Substitutions in an antibody Fv directed at a DUF4160 protein

The surface covered by this antibody Fv runs along the N-terminal strand of a DUF4160 domain-containing protein from Bacteroidota, taking in the following turn, a nearby loop and part of a helix. It mixes hydrophobic side chains with exposed backbone and several charged residues. All structures and binding outcomes described here are computed, and none was measured in the laboratory.

Target sequence: MPTLFILFGFKFMFYSNDHTPIHIHAVRGGVSAKFNVLPDVVLVENNGMKPAELKLVESIVEENKDIIIERWNTFFNGNK

Starting design: VH: QITLKESGPTLVKPTQTLTLTCTVSGFSLTDAEVHWIRQPPGKALEWLGVIYGIGQTNYNAAFMSRLTITKDNSKNQVVLTMNNMDPVDTATYYCARDLDDYVGLGYWGQGTLVTVSS VL: DIQMTQSPSSLSASVGDRVTITCKASQDIREYLAWYQQKPGKAPKLLIYDASKRHTGVPDRFSGSGYGTDFTFTISSLQPEDIATYFCQQYFGQSWTFGQGTKLEIK

Modelled complex:
Amino acid sequence: MPTLFILFGFKFMFYSNDHTPIHIHAVRGGVSAKFNVLPDVVLVENNGMKPAELKLVESIVEENKDIIIERWNTFFNGNK
Amino acid sequence: QITLKESGPTLVKPTQTLTLTCTVSGFSLTDAEVHWIRQPPGKALEWLGVIYGIGQTNYNAAFMSRLTITKDNSKNQVVLTMNNMDPVDTATYYCARDLDDYVGLGYWGQGTLVTVSS
Amino acid sequence: DIQMTQSPSSLSASVGDRVTITCKASQDIREYLAWYQQKPGKAPKLLIYDASKRHTGVPDRFSGSGYGTDFTFTISSLQPEDIATYFCQQYFGQSWTFGQGTKLEIK
């Protein structure tokens, strides 16, 4: 499960499944959150993150939306 | 067993390009981040940058104009290239890996001293 | 960049003493701070991450505390094998930075 980048102590990762919508996981220790990236950045799962952390992580996903989409397509569609 | 080992020249002349290789074992480079850190003799550690599992890089702004980190997943190699070396770049260079679930450099190579001098 | 300032720069203590080292960040880094031990000629060894969590296999005499800008690393009862330089490191920002180190010696 590759890490895309680490910011503010969170690892932003893809998991092994490739079903749509395009999504990313923010992970730190025992807490995680999942965001859909297209058409909009939307929180879809929260496992233990506090509201302030979620806002921070969501803003990071927004700011990095283009690279997340690019890396998703490369990682899951690499034979196209 | 997770290991990292730095290799490359120990002496470089000013203005030359340094190329160092980190050879890893016990994990896949797609599953972990590898960092480069240096330590001038008797001084603080300086974080140079990282290459993530997906291949994205992040560099210390102070070095980014002359620093490149690349990797070859199939050869288990991460490569540091630093242009325009200067005597102040004399340091021990380390590659290191994060913990799996946490941020923290839990696995280090033994380091390699690079001396920059005429 | 976030600057990390350690105090003191060097320290002498006796076996059995409680040793305290501090680290101050130039801005709020929450708990995103690690402590490392480095012996001469060797790479750093991770002791503490997330300000207060001990890495696997680290003896419980090593502890850390703090949040925001002020952090403390403690050795509750100094042992002869604890002679080393100790560094703090922040991983809150895009660029990671280390403190300048604290050299610990036994009297």

Binder residues carry the prefix H: for the heavy chain or L: for the light chain, and residues without a prefix belong to the target. Numbering is sequential along each chain and follows no antibody scheme. Each mutant is compared with the working design, the best one found up to that point.

The first mutant, H:I54Y, alters a CDR-H2 isoleucine that nestles among Pro2, Thr3, Leu4, Phe14, Arg71 and Phe75 and shares a backbone hydrogen bond with Thr3. Computed binding goes down, and the isoleucine stays. The mutant cannot be placed reliably on the target, so its contacts are unknown, but a long, rigid phenol may fit this largely hydrophobic recess poorly.

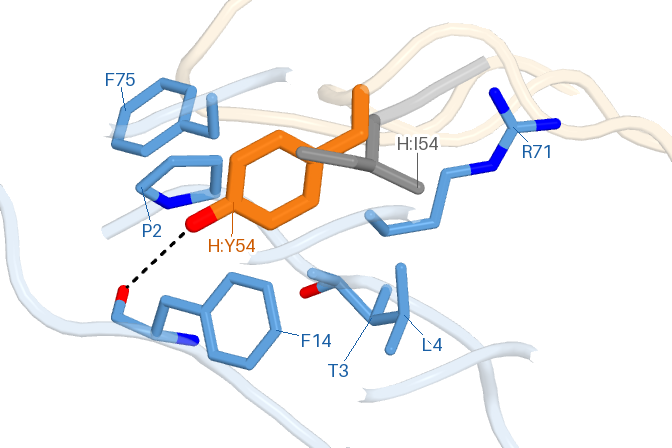
H:I54Y is shown with the old side chain in gray, the new one in orange, and target residues Pro2, Thr3, Leu4, Phe14, Arg71 and Phe75 in blue. In every panel, a dashed line is a polar contact in that particular model; only those that persist from model to model count as bonds in the text.

In CDR-L3, L:F92Y adds a hydroxyl to a phenylalanine that rests against Phe8, the two residues also being hydrogen bonded through their backbones. The mutant performs about as well as the working design in silico and is not adopted. Tyrosine preserves both interactions, which suggests that the hydroxyl is accommodated without contributing.

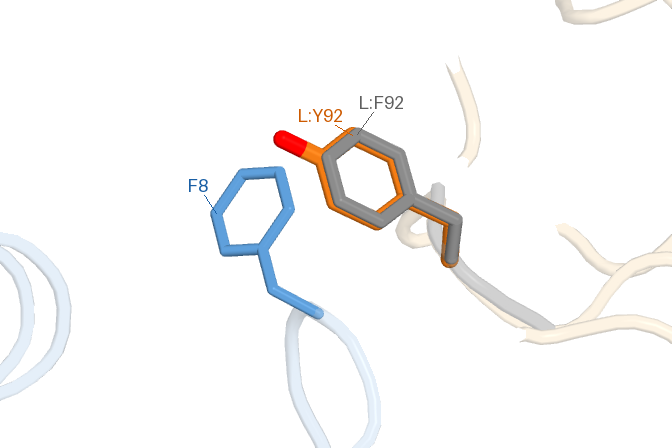
L:F92Y is shown beside target Phe8.

H:Y52W enlarges a CDR-H2 tyrosine that lies along Thr3, Leu4, Phe5 and Ile6 and hydrogen bonds to the Ile6 backbone. This substitution is expected to hurt badly. No dependable binding arrangement emerges, possibly because the broader indole cannot lie against the strand as the single ring does.

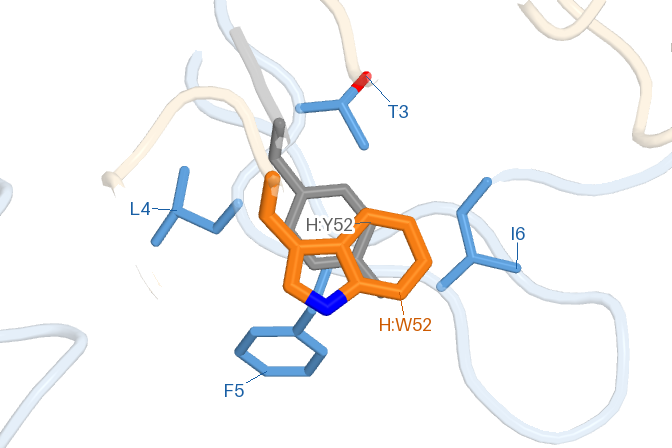
H:Y52W appears with target Thr3, Leu4, Phe5 and Ile6.

H:T30R places a long cationic side chain in CDR-H1, where threonine only grazes Met1 and Pro2. Computed binding is essentially unchanged, and threonine is retained. The arginine merely brushes Pro2 and can probably extend into solvent at this edge of the interface.

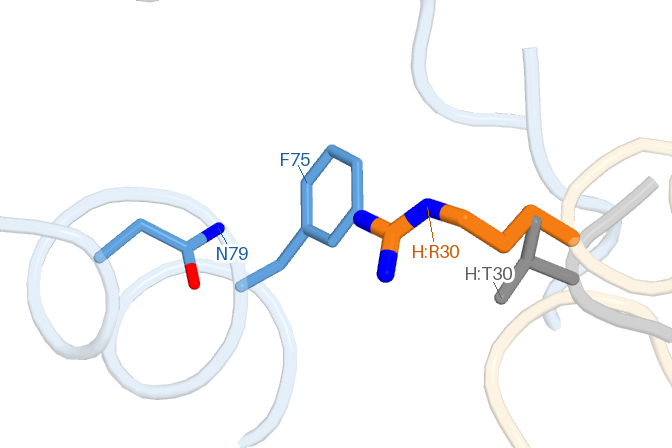
H:T30R is drawn with target Phe75 and Asn79.

H:E33R reverses the charge of a CDR-H1 glutamate that forms a salt bridge with Lys11, hydrogen bonds to Thr3, and sits against Thr3 and Ile6. The mutant underperforms in silico by a wide margin. Its position on the target is uncertain, but arginine cannot preserve the salt bridge and would plausibly repel Lys11.

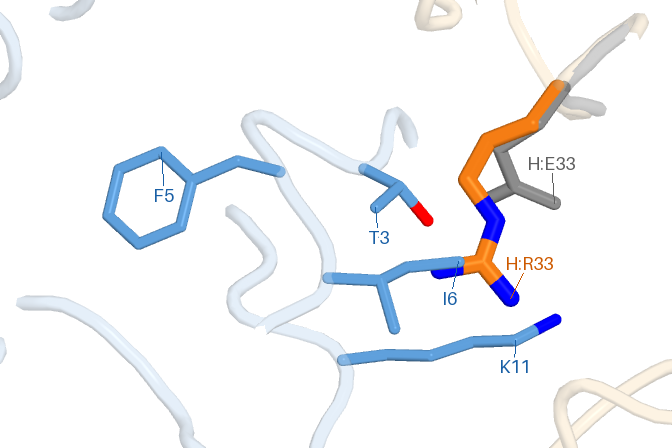
H:E33R, laid onto the earlier design's pose, is shown with target Thr3, Phe5, Ile6 and Lys11.

In CDR-H3, H:V103Q substitutes a polar amide for a valine that touches Ile6, Gly9 and Lys11. It is expected neither to help nor to hurt, and valine remains. Glutamine still meets Ile6 and Gly9, although its contact with Lys11 is gone, as is the hydrogen bond from the H:Leu99 backbone to that lysine. These particular Lys11 contacts therefore appear dispensable.

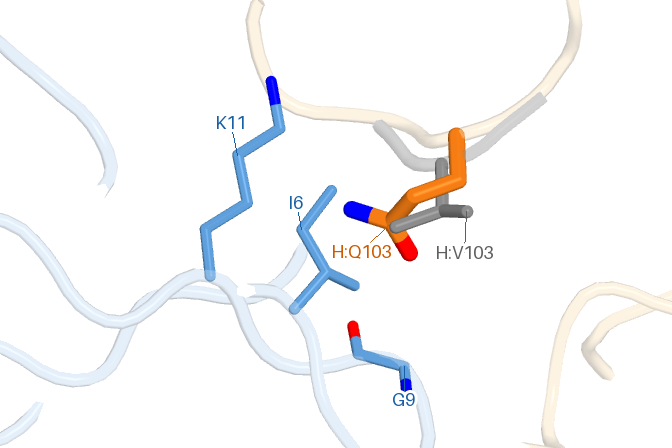
H:V103Q is shown near target Ile6, Gly9 and Lys11.

H:I54D puts a carboxylate in place of the isoleucine surrounded by Pro2, Thr3, Leu4, Phe14, Arg71 and Phe75. Computed binding goes down steeply, and the prediction settles on no trustworthy complex. Burying a charge among mostly nonpolar neighbors probably costs more than nearby Arg71 could repay. Taken with the tyrosine mutant, this points to a preference for a compact aliphatic side chain.

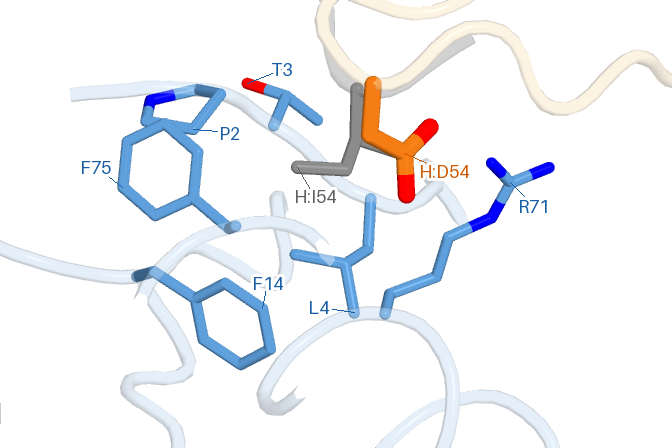
H:I54D is superimposed on the earlier design's pose among target Pro2, Thr3, Leu4, Phe14, Arg71 and Phe75.

Two residues along, H:Q56D replaces a glutamine that leans on Ile67 and hydrogen bonds to Arg71. Computed binding goes up, and this mutant becomes the working design. Aspartate gives up Ile67 but forms a salt bridge with Arg71, the likeliest source of the gain. Elsewhere, H:Thr30 comes to rest on Phe75 and H:Asp101 on Gly29, while H:Tyr52 loses its hydrogen bond to the Ile6 backbone. The contrast with H:I54D suggests that an acid near Arg71 pays off only outside the hydrophobic recess.

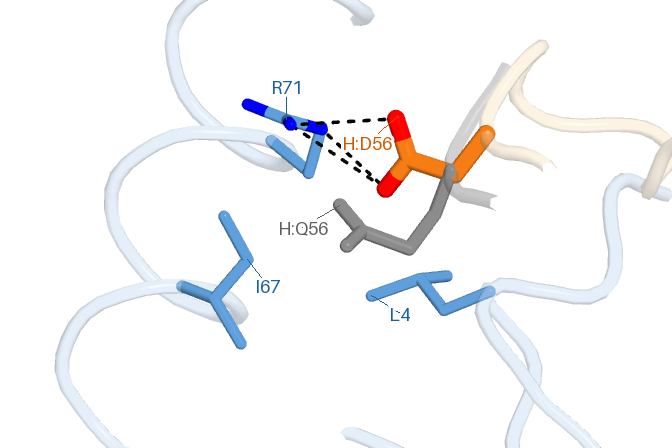
H:Q56D is shown with target Leu4, Ile67 and Arg71.

H:D31R exchanges acid for base at a CDR-H1 aspartate that hydrogen bonds to the backbone of Met1. The substitution is expected to hurt. Arginine makes only glancing contact with Met1 and Pro2, H:Thr30 comes away from Pro2 and Phe75, and H:Asp101 no longer presses against Gly29. The missing hydrogen bond may loosen the loop, and a positive charge may also be unwelcome near the target's amino terminus.

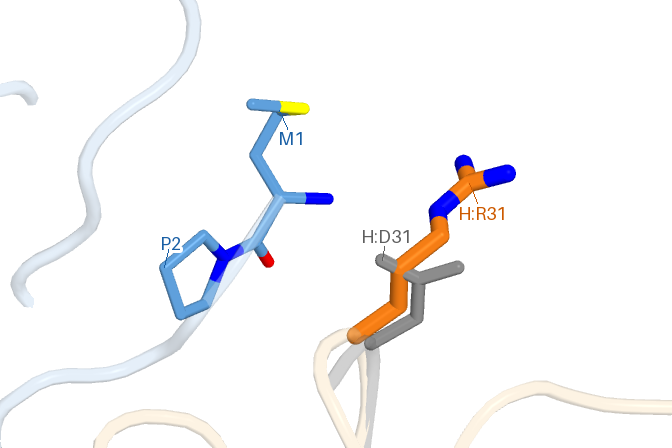
H:D31R appears beside target Met1 and Pro2.

L:Q94T shortens a CDR-L3 glutamine that, in the working design, only skims Leu7. Computed binding holds steady, so the substitution is not carried forward. Threonine's contact with Leu7 is equally marginal, as would suit a peripheral position.

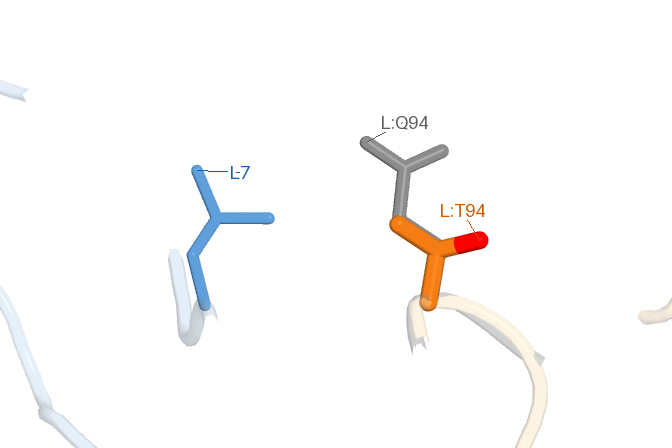
L:Q94T is drawn next to target Leu7.

H:G53K adds a side chain to a CDR-H2 glycine whose backbone hydrogen bonds to that of Thr3. In silico, the mutant severely underperforms the working design and cannot be positioned with confidence. Glycine probably permits a close approach of the two backbones, or a loop conformation, that lysine does not.

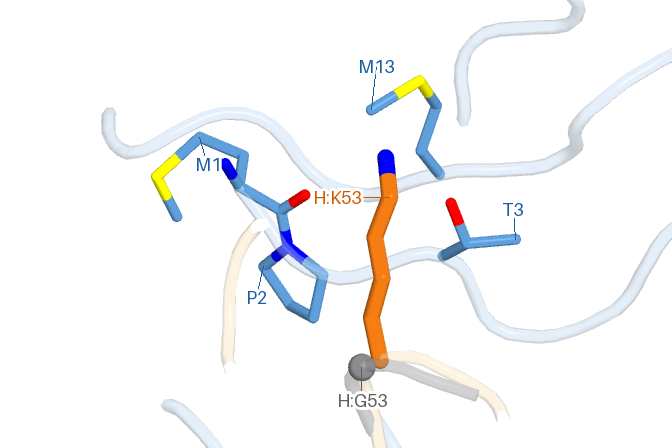
H:G53K, overlaid on the earlier design's pose, is shown with target Met1, Pro2, Thr3 and Met13.

H:G104A adds a methyl group to a CDR-H3 glycine that has no consistent contact with the target. The mutant outperforms the working design in silico and replaces it, now carrying H:Q56D/G104A. Alanine makes no lasting contact either, so the contacts do not explain the gain. One possibility is that it restricts the loop to a useful shape.

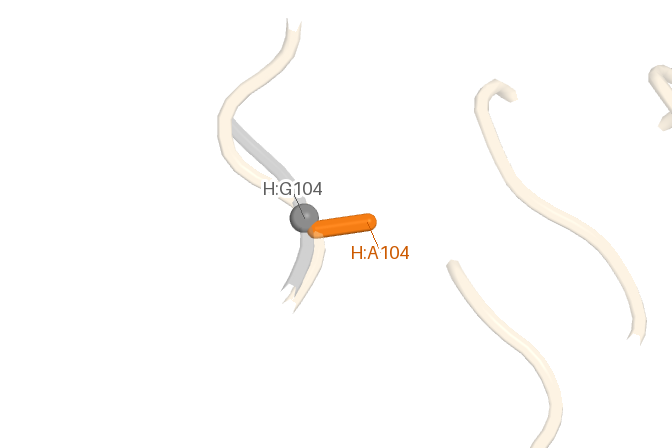
H:G104A is shown with no target residue close enough to be drawn.

H:T30V swaps a hydroxyl for a methyl on the CDR-H1 threonine, which now lies against Pro2 and Phe75. The two designs are about level in silico, and threonine stays. Valine, similar in size and branching, touches the same residues, implying that the hydroxyl matters little.

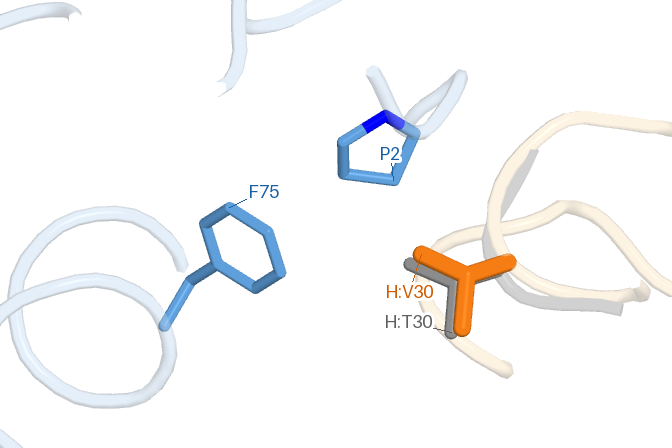
H:T30V appears with target Pro2 and Phe75.

L:Y91F removes the hydroxyl from a CDR-L3 tyrosine that at this stage scarcely reaches Gly9. This substitution is expected to help, and it joins H:Q56D/G104A in the working design. Phenylalanine's own contact with Gly9 is just as faint, but L:Trp96 now meets Ile6, while L:Phe92 loses its backbone hydrogen bond with Phe8. The benefit may be indirect, arising from a small adjustment of the loop that covers Ile6 more fully.

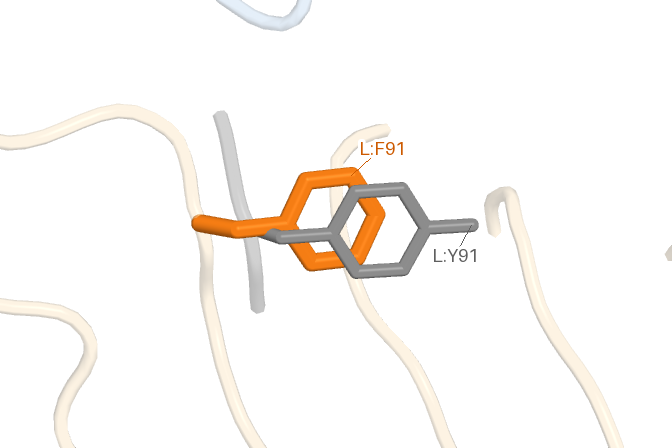
L:Y91F is shown without target residues, none being near enough to draw.

H:Y52P introduces proline where the CDR-H2 tyrosine spans Thr3, Leu4, Phe5 and Ile6. Computed binding goes down sharply. Proline reaches only Thr3 and Leu4, and H:Ile54 loses its close packing with Thr3 and Arg71. Reduced coverage of the strand and a distorted loop are both plausible causes. Since tryptophan also fares poorly, the site seems to select for shape more than for bulk.

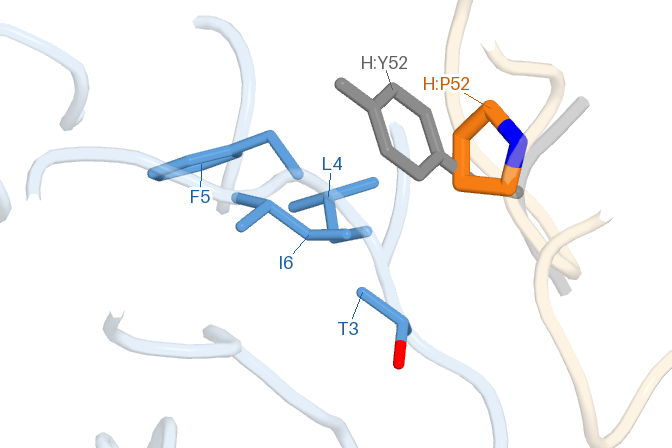
H:Y52P is shown along target Thr3, Leu4, Phe5 and Ile6.

H:Y102T trades a CDR-H3 tyrosine resting on Gly29 for a small polar residue. There is no appreciable change in computed binding, and tyrosine is kept. Threonine leaves Gly29 and only just reaches Lys11, so the ring's contact apparently contributes little.

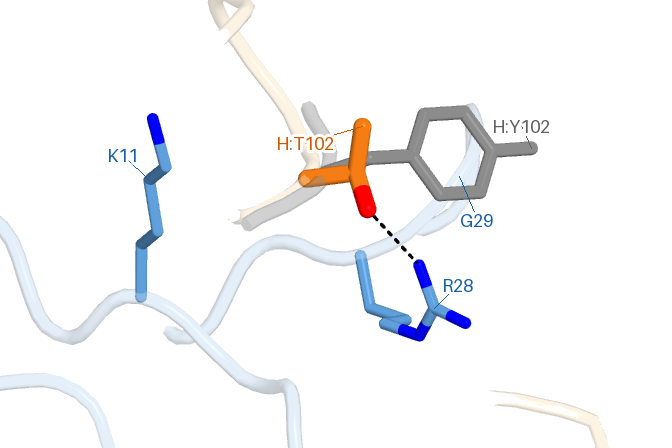
H:Y102T is drawn with target Lys11, Arg28 and Gly29.

H:E33Y puts a neutral aromatic residue in place of the glutamate that pairs with Lys11, hydrogen bonds to Thr3, and fits against both of these and Ile6. The substitution is expected to hurt greatly, and no reliable complex is obtained. Because tyrosine and arginine are both so costly, charge repulsion alone is an unlikely explanation. Their shared features are loss of the carboxylate and added bulk.

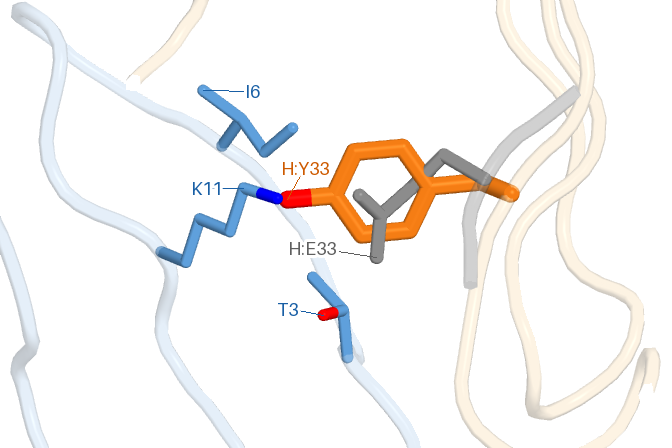
H:E33Y is laid onto the earlier design's pose beside target Thr3, Ile6 and Lys11.

H:D56I sets a branched hydrophobic side chain where aspartate forms the salt bridge with Arg71. The mutant underperforms heavily in silico, and aspartate is retained. Isoleucine lies against Leu4, Ile67 and Arg71, L:Phe92 regains its backbone hydrogen bond with Phe8, and L:Gln94 closes on Leu7. These additions apparently cannot replace the charge pair, so a more extensive set of contacts need not mean better predicted binding.

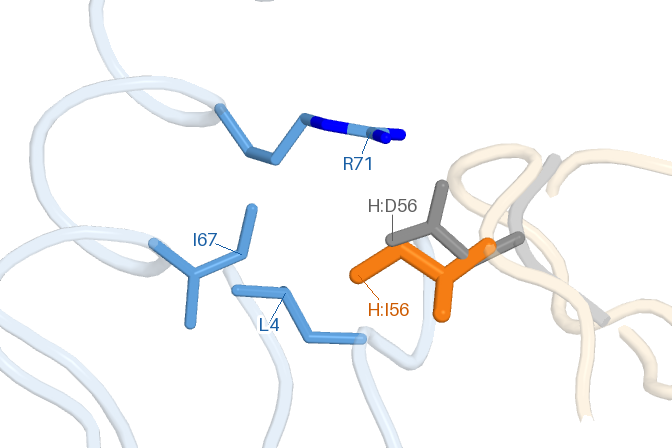
H:D56I is shown with target Leu4, Ile67 and Arg71.

The best design overall combines H:Q56D/G104A with L:Y91F. It far outperforms the starting design in silico, although its interface is predicted with only moderate confidence.

Final design: VH: QITLKESGPTLVKPTQTLTLTCTVSGFSLTDAEVHWIRQPPGKALEWLGVIYGIGDTNYNAAFMSRLTITKDNSKNQVVLTMNNMDPVDTATYYCARDLDDYVALGYWGQGTLVTVSS VL: DIQMTQSPSSLSASVGDRVTITCKASQDIREYLAWYQQKPGKAPKLLIYDASKRHTGVPDRFSGSGYGTDFTFTISSLQPEDIATYFCQQFFGQSWTFGQGTKLEIK

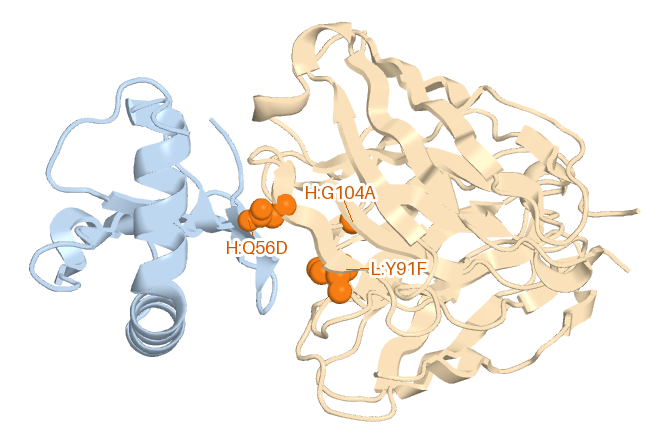
The whole final complex is shown with the target in pale blue, the binder in pale orange, and side chains that differ from the start as orange spheres.

The predictions favor a binder that fits CDR-H2 closely to the target's N-terminal strand: tyrosine at H:52 to cover Thr3 through Ile6, glycine at H:53 to let the backbones meet, and a compact hydrophobe, isoleucine, at H:54 for the recess lined by Leu4, Phe14 and Phe75. Around this core they favor acidic side chains, with H:Glu33 facing Lys11, H:Asp56 facing Arg71 and H:Asp31 at the Met1 backbone. The final model also pairs H:Asp98 with Lys11, and L:Glu31 and L:Asp50 with Arg28, although no mutant tests these positions.

Alanine at H:104 and phenylalanine at L:91 are preferred, probably for their effects on loop structure, while H:30, H:102, H:103, L:92 and L:94 tolerate the alternatives tried. The changes to avoid, on these predictions, are tryptophan or proline at H:52, a long side chain at H:53, an acid or a large polar ring at H:54, and replacement of the acids at H:31, H:33 and H:56, even where a hydrophobic substitute touches more of the target.